Designing a nanobody against a putative bacterial zinc ribbon domain-containing protein

Target sequence: MDFCQSCGMPLENPGDHGTGSDGGIDNDYWCHCLVAGRFTEPDITMEEMIDKVVGYMENHADIPKGQARPMLVTFMPTLKRWKGEGYFPPTLKHKN

Starting nanobody (numbered sequentially along the chain): EVQLVESGGGLVQPGGSLRLSCAASGRTSSIIAKGWYRQAPGKGRELVAGIPASSDTTGYADSVKGRFTISRDNAKNTLYLQMNSLRPEDTAVYYCAFLVVLRSGGRYEFYFYWGQGTLVTVSS

Computed backbone of the complex, before any changes:
Amino acid sequence: MDFCQSCGMPLENPGDHGTGSDGGIDNDYWCHCLVAGRFTEPDITMEEMIDKVVGYMENHADIPKGQARPMLVTFMPTLKRWKGEGYFPPTLKHKN
Amino acid sequence: EVQLVESGGGLVQPGGSLRLSCAASGRTSSIIAKGWYRQAPGKGRELVAGIPASSDTTGYADSVKGRFTISRDNAKNTLYLQMNSLRPEDTAVYYCAFLVVLRSGGRYEFYFYWGQGTLVTVSS
Repeated sequence: MDFCQSCGMPLENPGDHGTGSDGGIDNDYWCHCLVAGRFTEPDITMEEMIDKVVGYMENHADIPKGQARPMLVTFMPTLKRWKGEGYFPPTLKHKN
Repeated sequence: EVQLVESGGGLVQPGGSLRLSCAASGRTSSIIAKGWYRQAPGKGRELVAGIPASSDTTGYADSVKGRFTISRDNAKNTLYLQMNSLRPEDTAVYYCAFLVVLRSGGRYEFYFYWGQGTLVTVSS
């Protein structure tokens, strides 16, 4: 199972993938995170992304208060965007 | 869905060791992270150790760093917690937890799957 390297969204189908600067399918990012080789939220910090995902999770009835954030703090830094790999320009990650 | 069964809890003296196991069955393909939580009497549930599904990078609560080790065996769908140098303060029910994320209509749908817990008592 592949996951978006920005937000953790599972990439299960070809339509889930973002696009590179050449319009080709990107293997690392979700279609709502990478469009035409650019992040849709280029200035978001990892902490802001964690907050955003925590907000989604805590709106779910089965997730007790305060349970999600510690696990996401473990998970989010493992994603390529947040490891300091410098995704700019993103076309260097494309494979045909 | 995912079903989780913890084992390995028990009574141990301070300074002792225990190894907890969490056997998972069912769908595991959308798991983004796995962890051990604990709940001491009269307290809230807290994360003890976590491991991402895609990496061996691990995280620990400050109170257990250097004493506890989380690990996994993906071939057996099993998560482990090795607990060394146990203290009375580690007394709690320990829960295995899997975080699953599914996409539905362009939205996240998040689930925590929990086991029933295994009791660890550290006492003289």

All structures and binding changes here are a model's predictions, not measurements.

Step 1. Problem: What do I32M in CDR1 and Y108P in CDR3 do to the starting nanobody? Solution: Predicted binding is improved. The start has no reliable docking position, but now M32 rests against target F3, G8 and F75. P108 meets target M9 and Y56, with a backbone hydrogen bond to the latter. Both side chains plausibly suit these largely nonpolar patches, and the pair becomes the current lead.

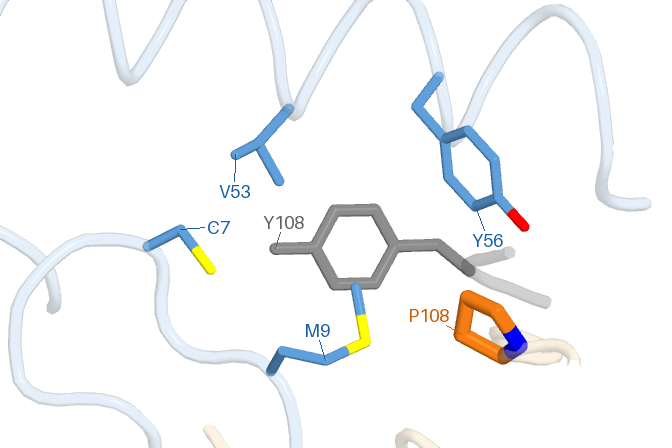
Y108P beside target M9, V53 and Y56, with the old side chain gray, the new one orange and target residues blue. Each close-up shows one of several predicted models, with close polar atoms joined by dashes; the text follows the consensus of the predictions, so the two can differ.

Step 2. Problem: How does the current lead respond to T57R in CDR2 and F110P in CDR3? Solution: The modelled interaction gets stronger, and both mutations are kept. T57 only grazed target T74 and T78, whereas the longer arginine lies against T78. P110 retains the phenylalanine's contacts with target M57 and I63 and trades Y56 for A61. Binder R103 also gains target M9. Either mutation could be responsible.

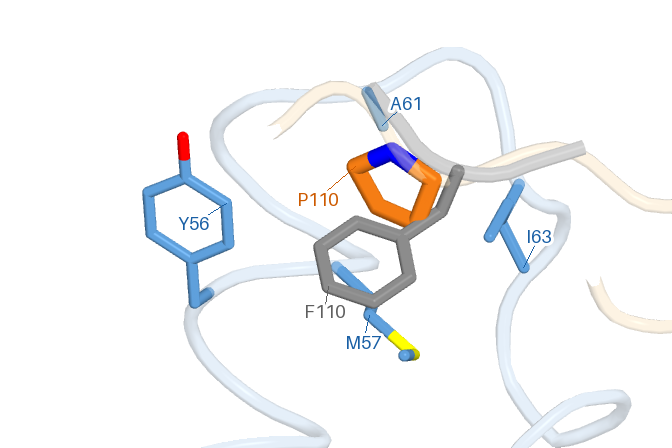
F110P with target Y56, M57, A61 and I63.

Step 3. Problem: What follows from P110V and F112Y, both in CDR3? Solution: Predicted binding is sharply reduced, so neither is kept. P110 sat against target M57, A61 and I63, and F112 against I63, Q67, A68 and M71; the variant cannot be placed reliably. Valine may loosen the loop, or tyrosine's hydroxyl may fit poorly in a mostly hydrophobic site.

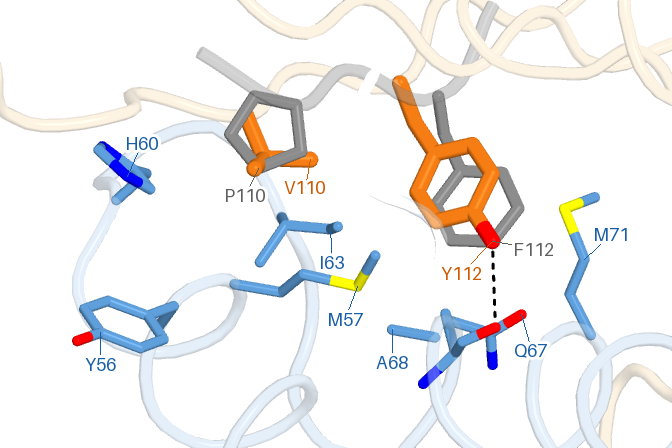
P110V and F112Y with target M57, I63, Q67, A68 and M71.

Step 4. Problem: What does S30G in CDR1 do alone? Solution: It is predicted to be helpful and joins the current lead. Serine brushed target M1, F3, P10 and E12, while glycine brushes only M1 and F3. These faint contacts do not explain the gain, though glycine's backbone freedom might help the loop settle.

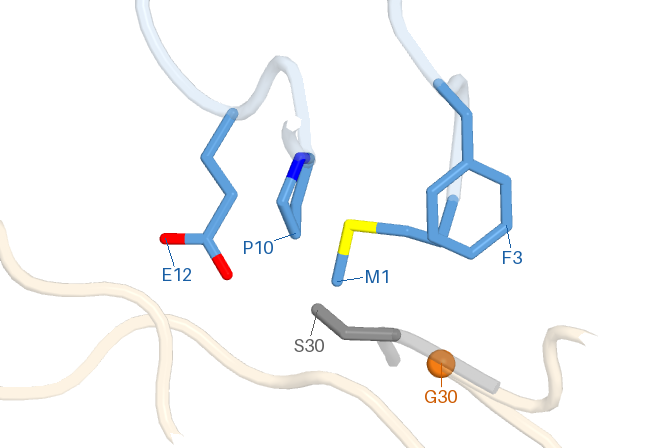
S30G near target M1, F3, P10 and E12.

Step 5. Problem: What happens with M32F in CDR1, P52T and R57T in CDR2, and P110F in CDR3? Solution: The modelled interaction gets much weaker, and the set is dropped. The nanobody shifts. F32 loses target M57 and F75, T52 loses T74 and T78, and T57 still touches T78. F110 leaves target H60 and I63 for V53 and Y56, while binder R103 loses its hydrogen bond to the target P10 backbone. The aromatic rings may be too bulky, but no mutation is isolated.

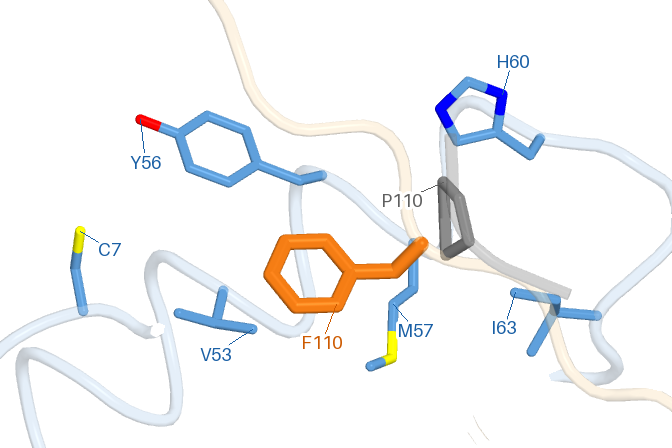
P110F with target V53, Y56, M57, H60 and I63.

Step 6. Problem: How do P108M and E109K in CDR3 fare? Solution: Predicted binding is essentially unchanged, and the current lead stays. M108 exchanges packing against target Y56 for V53 but preserves the M9 contact and the backbone hydrogen bond to Y56, which may matter more than proline itself. E109 only skimmed target H60 and K109 makes no lasting contact, so the charge reversal has little to disturb.

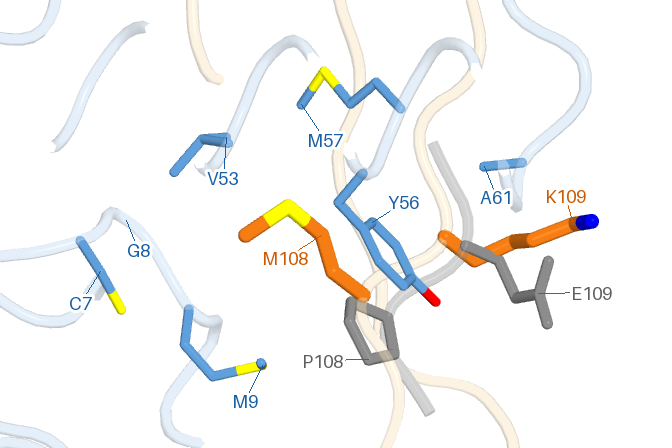
P108M and E109K with target M9, V53 and Y56.

Step 7. Problem: What comes of E109Q and P110M in CDR3? Solution: They are predicted to weaken binding greatly and are discarded. Q109 skims target H60 as before, but M110 gives up H60 and I63 for V53, keeping M57. Binder R103 loses packing against target M9 and P10, and binder P108 against Y56. Losing proline's rigidity is the likelier cause, since position 109 hardly engages the target.

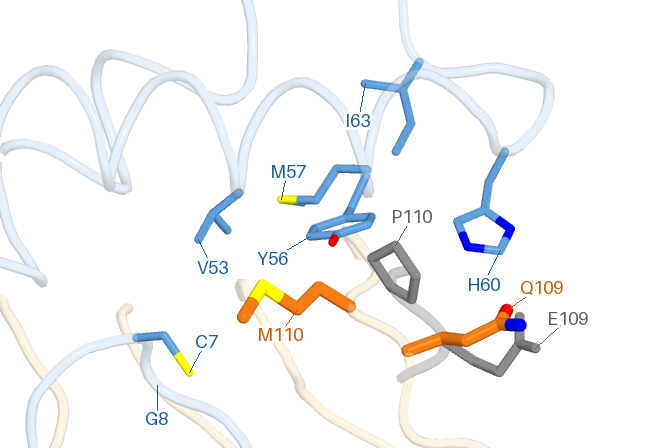
E109Q and P110M with target V53, M57, H60 and I63.

Step 8. Problem: What is the effect of G30R in CDR1, I51V and P52L in CDR2, and V101I in CDR3? Solution: Predicted binding is greatly reduced, with no dependable docking, and none is retained. P52 had lain against target T74, F75 and T78, and V101 against P10. G30 only grazed target M1 and F3, and I51 grazed T74. Three mutations add bulk, so crowding is possible, but the cause is unresolved.

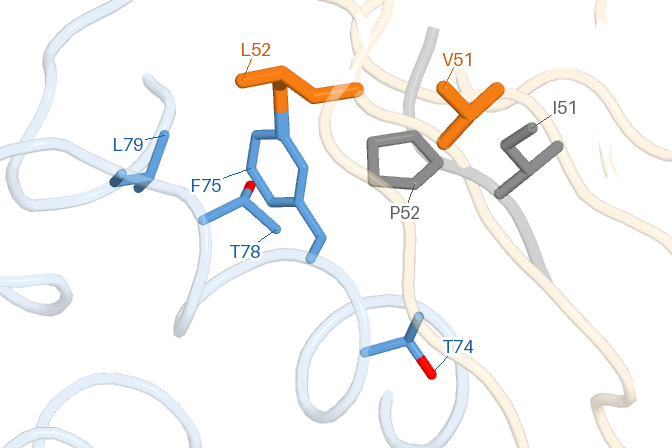
I51V and P52L with target T74, F75 and T78.

Step 9. Problem: What do A33S in CDR1 and L99A in CDR3 bring? Solution: The pair is predicted to be very harmful and is set aside. L99 pressed against target M57 and M71, and A33 lightly touched M71; the variant finds no convincing position. Shortening leucine probably leaves a hydrophobic gap, and serine adds polarity beside it.

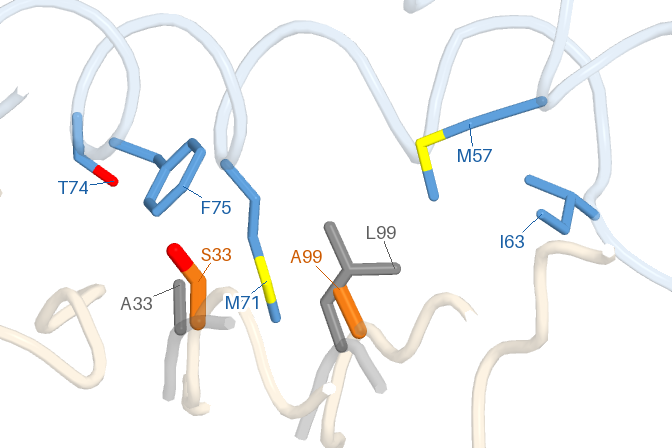
A33S and L99A with target M57 and M71.

Step 10. Problem: How do M32F and G35S in CDR1 compare with the current lead? Solution: The modelled interaction gets far weaker, so both are dropped. M32 nestled among target F3, M57 and F75, and G35 just reached M71; now the docking is uncertain. A rigid ring may fit worse than flexible methionine, consistent with step 5, though serine could also contribute.

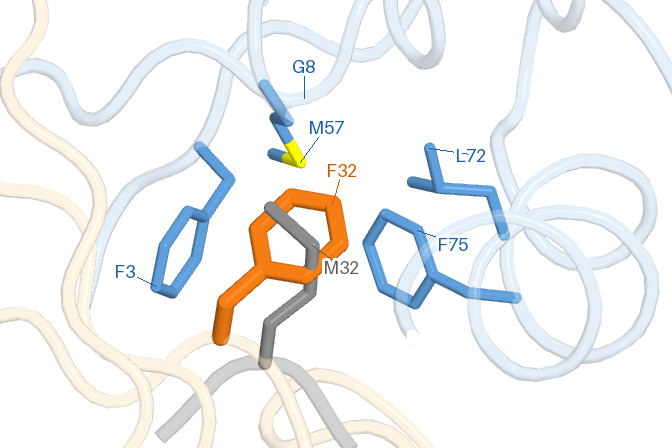
M32F with target F3, M57, L72 and F75.

Step 11. Problem: What about G35I in CDR1 with E109H in CDR3? Solution: Predicted binding is heavily reduced, and the current lead stands. G35 and E109 had only marginal contact, with target M71 and H60 respectively, yet the variant has no reliable placement. Both replacements of G35 accompany large losses, suggesting little room there, although neither comes alone.

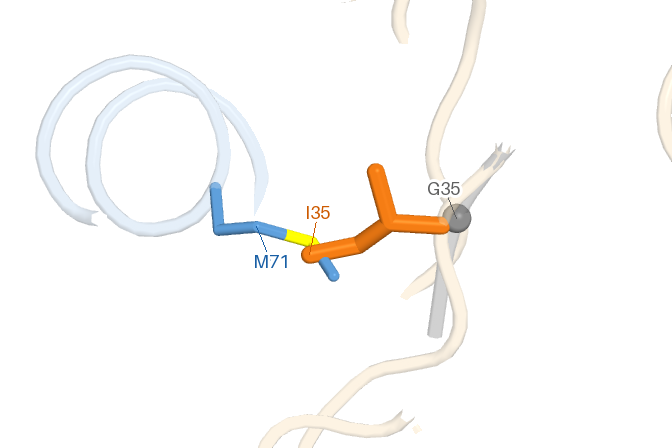
G35I near target M71, with the variant laid onto the earlier design's pose.

Step 12. Problem: What does R103W in CDR3 do by itself? Solution: It is predicted to be harmless but no advance, so arginine stays. Tryptophan loses the salt bridge to target D16 and the M9 contact. It keeps the hydrogen bond to the target P10 backbone and lies against P10, E12 and D16. Its broad ring may compensate for the missing charge.

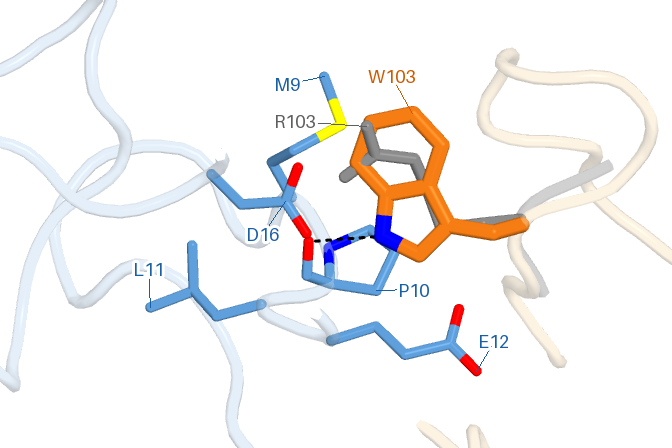
R103W with target M9, P10, E12 and D16.

Step 13. Problem: What results from S29K in CDR1 and S104I in CDR3? Solution: They are predicted to strengthen binding and are carried forward. Neither serine held a lasting contact. K29 now reaches target M1 and forms a salt bridge with E12, while I104 remains unengaged. Binder A33 also settles against target M71. The charge pairing is a plausible, though unisolated, explanation.

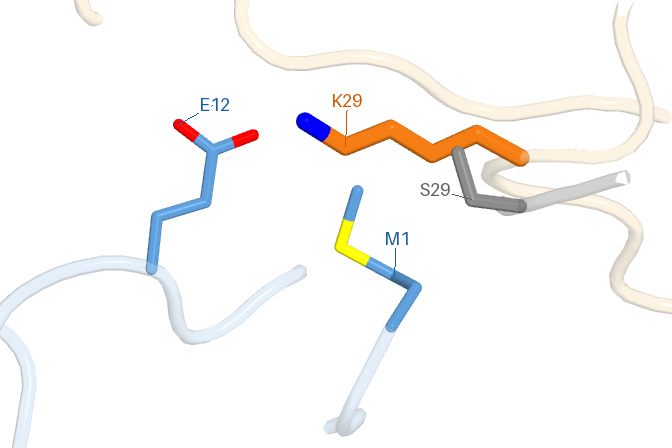
S29K with target M1 and E12.

Step 14. Problem: How does the current lead take T28I in CDR1, P52S and S54L in CDR2, and V100T in CDR3? Solution: Predicted binding is improved, and all four are adopted. S52 gives up target T74 and F75 but hydrogen-bonds to T78. S54 merely grazed T78, whereas L54 covers target F3 and F75. Positions 28 and 100 make no lasting contact before or after. Binder V101 gains target F3, although binder K29 loses M1 and binder R57 loses a hydrogen bond to the target P77 backbone. The CDR2 pair probably helps by matching hydroxyl to hydroxyl and leucine to aromatic rings.

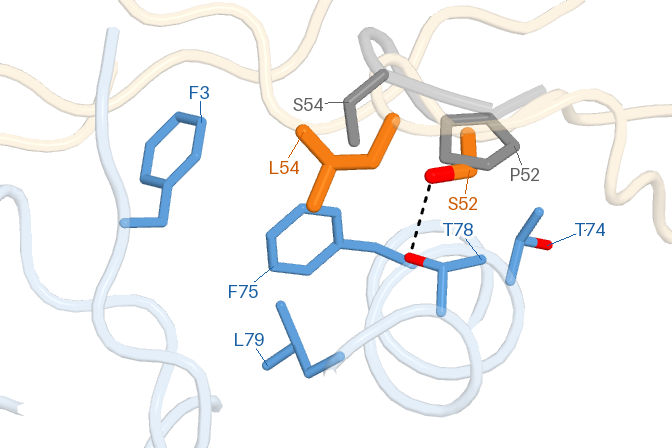
P52S and S54L with target F3, T74, F75 and T78.

Step 15. Problem: What happens with G30N, I31V and M32I in CDR1, plus P110Y in CDR3? Solution: The modelled interaction gets much weaker, and the set is rejected. N30 adds a hydrogen bond to target E12, and V31 still brushes F3, but I32 loses M57 and L72. Y110 leaves target H60 and I63 for V53, Y56 and a hydrogen bond to the C7 backbone. The nanobody shifts, and the new bonds apparently cannot offset the disturbed packing.

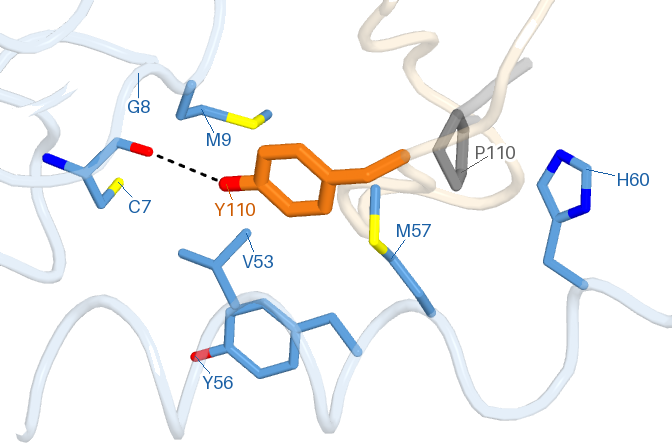
P110Y with target C7, V53, Y56, M57 and H60.

Step 16. Problem: What follows from S55R in CDR2 with V101A, L102I and E109V in CDR3? Solution: The combination is predicted to be strongly harmful and is not kept. S55 rested on target T78, whereas R55 sits near the like-charged K83. A101 loses target F3, I102 loses leucine's faint contacts, and V109 gains packing against Y56 and H60. Binder M32 also loses target M57 and L72. Repulsion and poorer hydrophobic packing may both contribute.

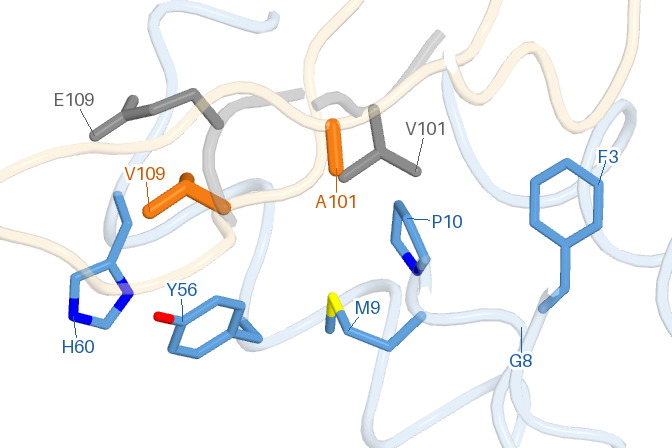
V101A and E109V with target F3, P10, Y56 and H60.

The best design comes from step 14, with a confidently modelled interface and far better predicted binding than the start: EVQLVESGGGLVQPGGSLRLSCAASGRIKGIMAKGWYRQAPGKGRELVAGISALSDRTGYADSVKGRFTISRDNAKNTLYLQMNSLRPEDTAVYYCAFLTVLRIGGRPEPYFYWGQGTLVTVSS

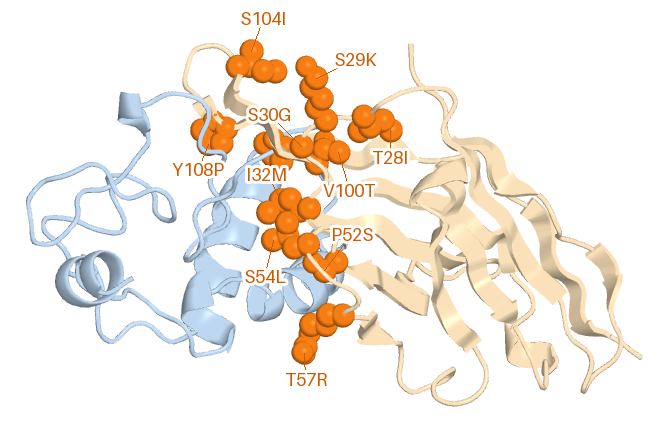
The whole final complex, with the target pale blue, the binder pale orange and side chains that differ from the start as orange spheres.

What does this target want? The predictions favor hydrophobic coverage of target F3, M57, M71, L72 and F75, supplied by a flexible M32, a small A33, and aliphatic L54, L99 and V101. Binder P110 and F112 meet the surface around target I63, and framework Y37 hydrogen-bonds to the target Q67 backbone.

Around this core, the predictions favor glycine at binder position 30, small hydroxyl side chains at 52 and 55 beside target T78, and a backbone hydrogen bond from 108 to target Y56. Near acidic target E12 and D16, they favor K29 and a large residue at 103, either arginine or tryptophan.

They disfavor replacing binder M32, G35 or P110, shrinking L99 or V101, and placing positive charge near target K83, although each of these warnings rests on mutations made in combination.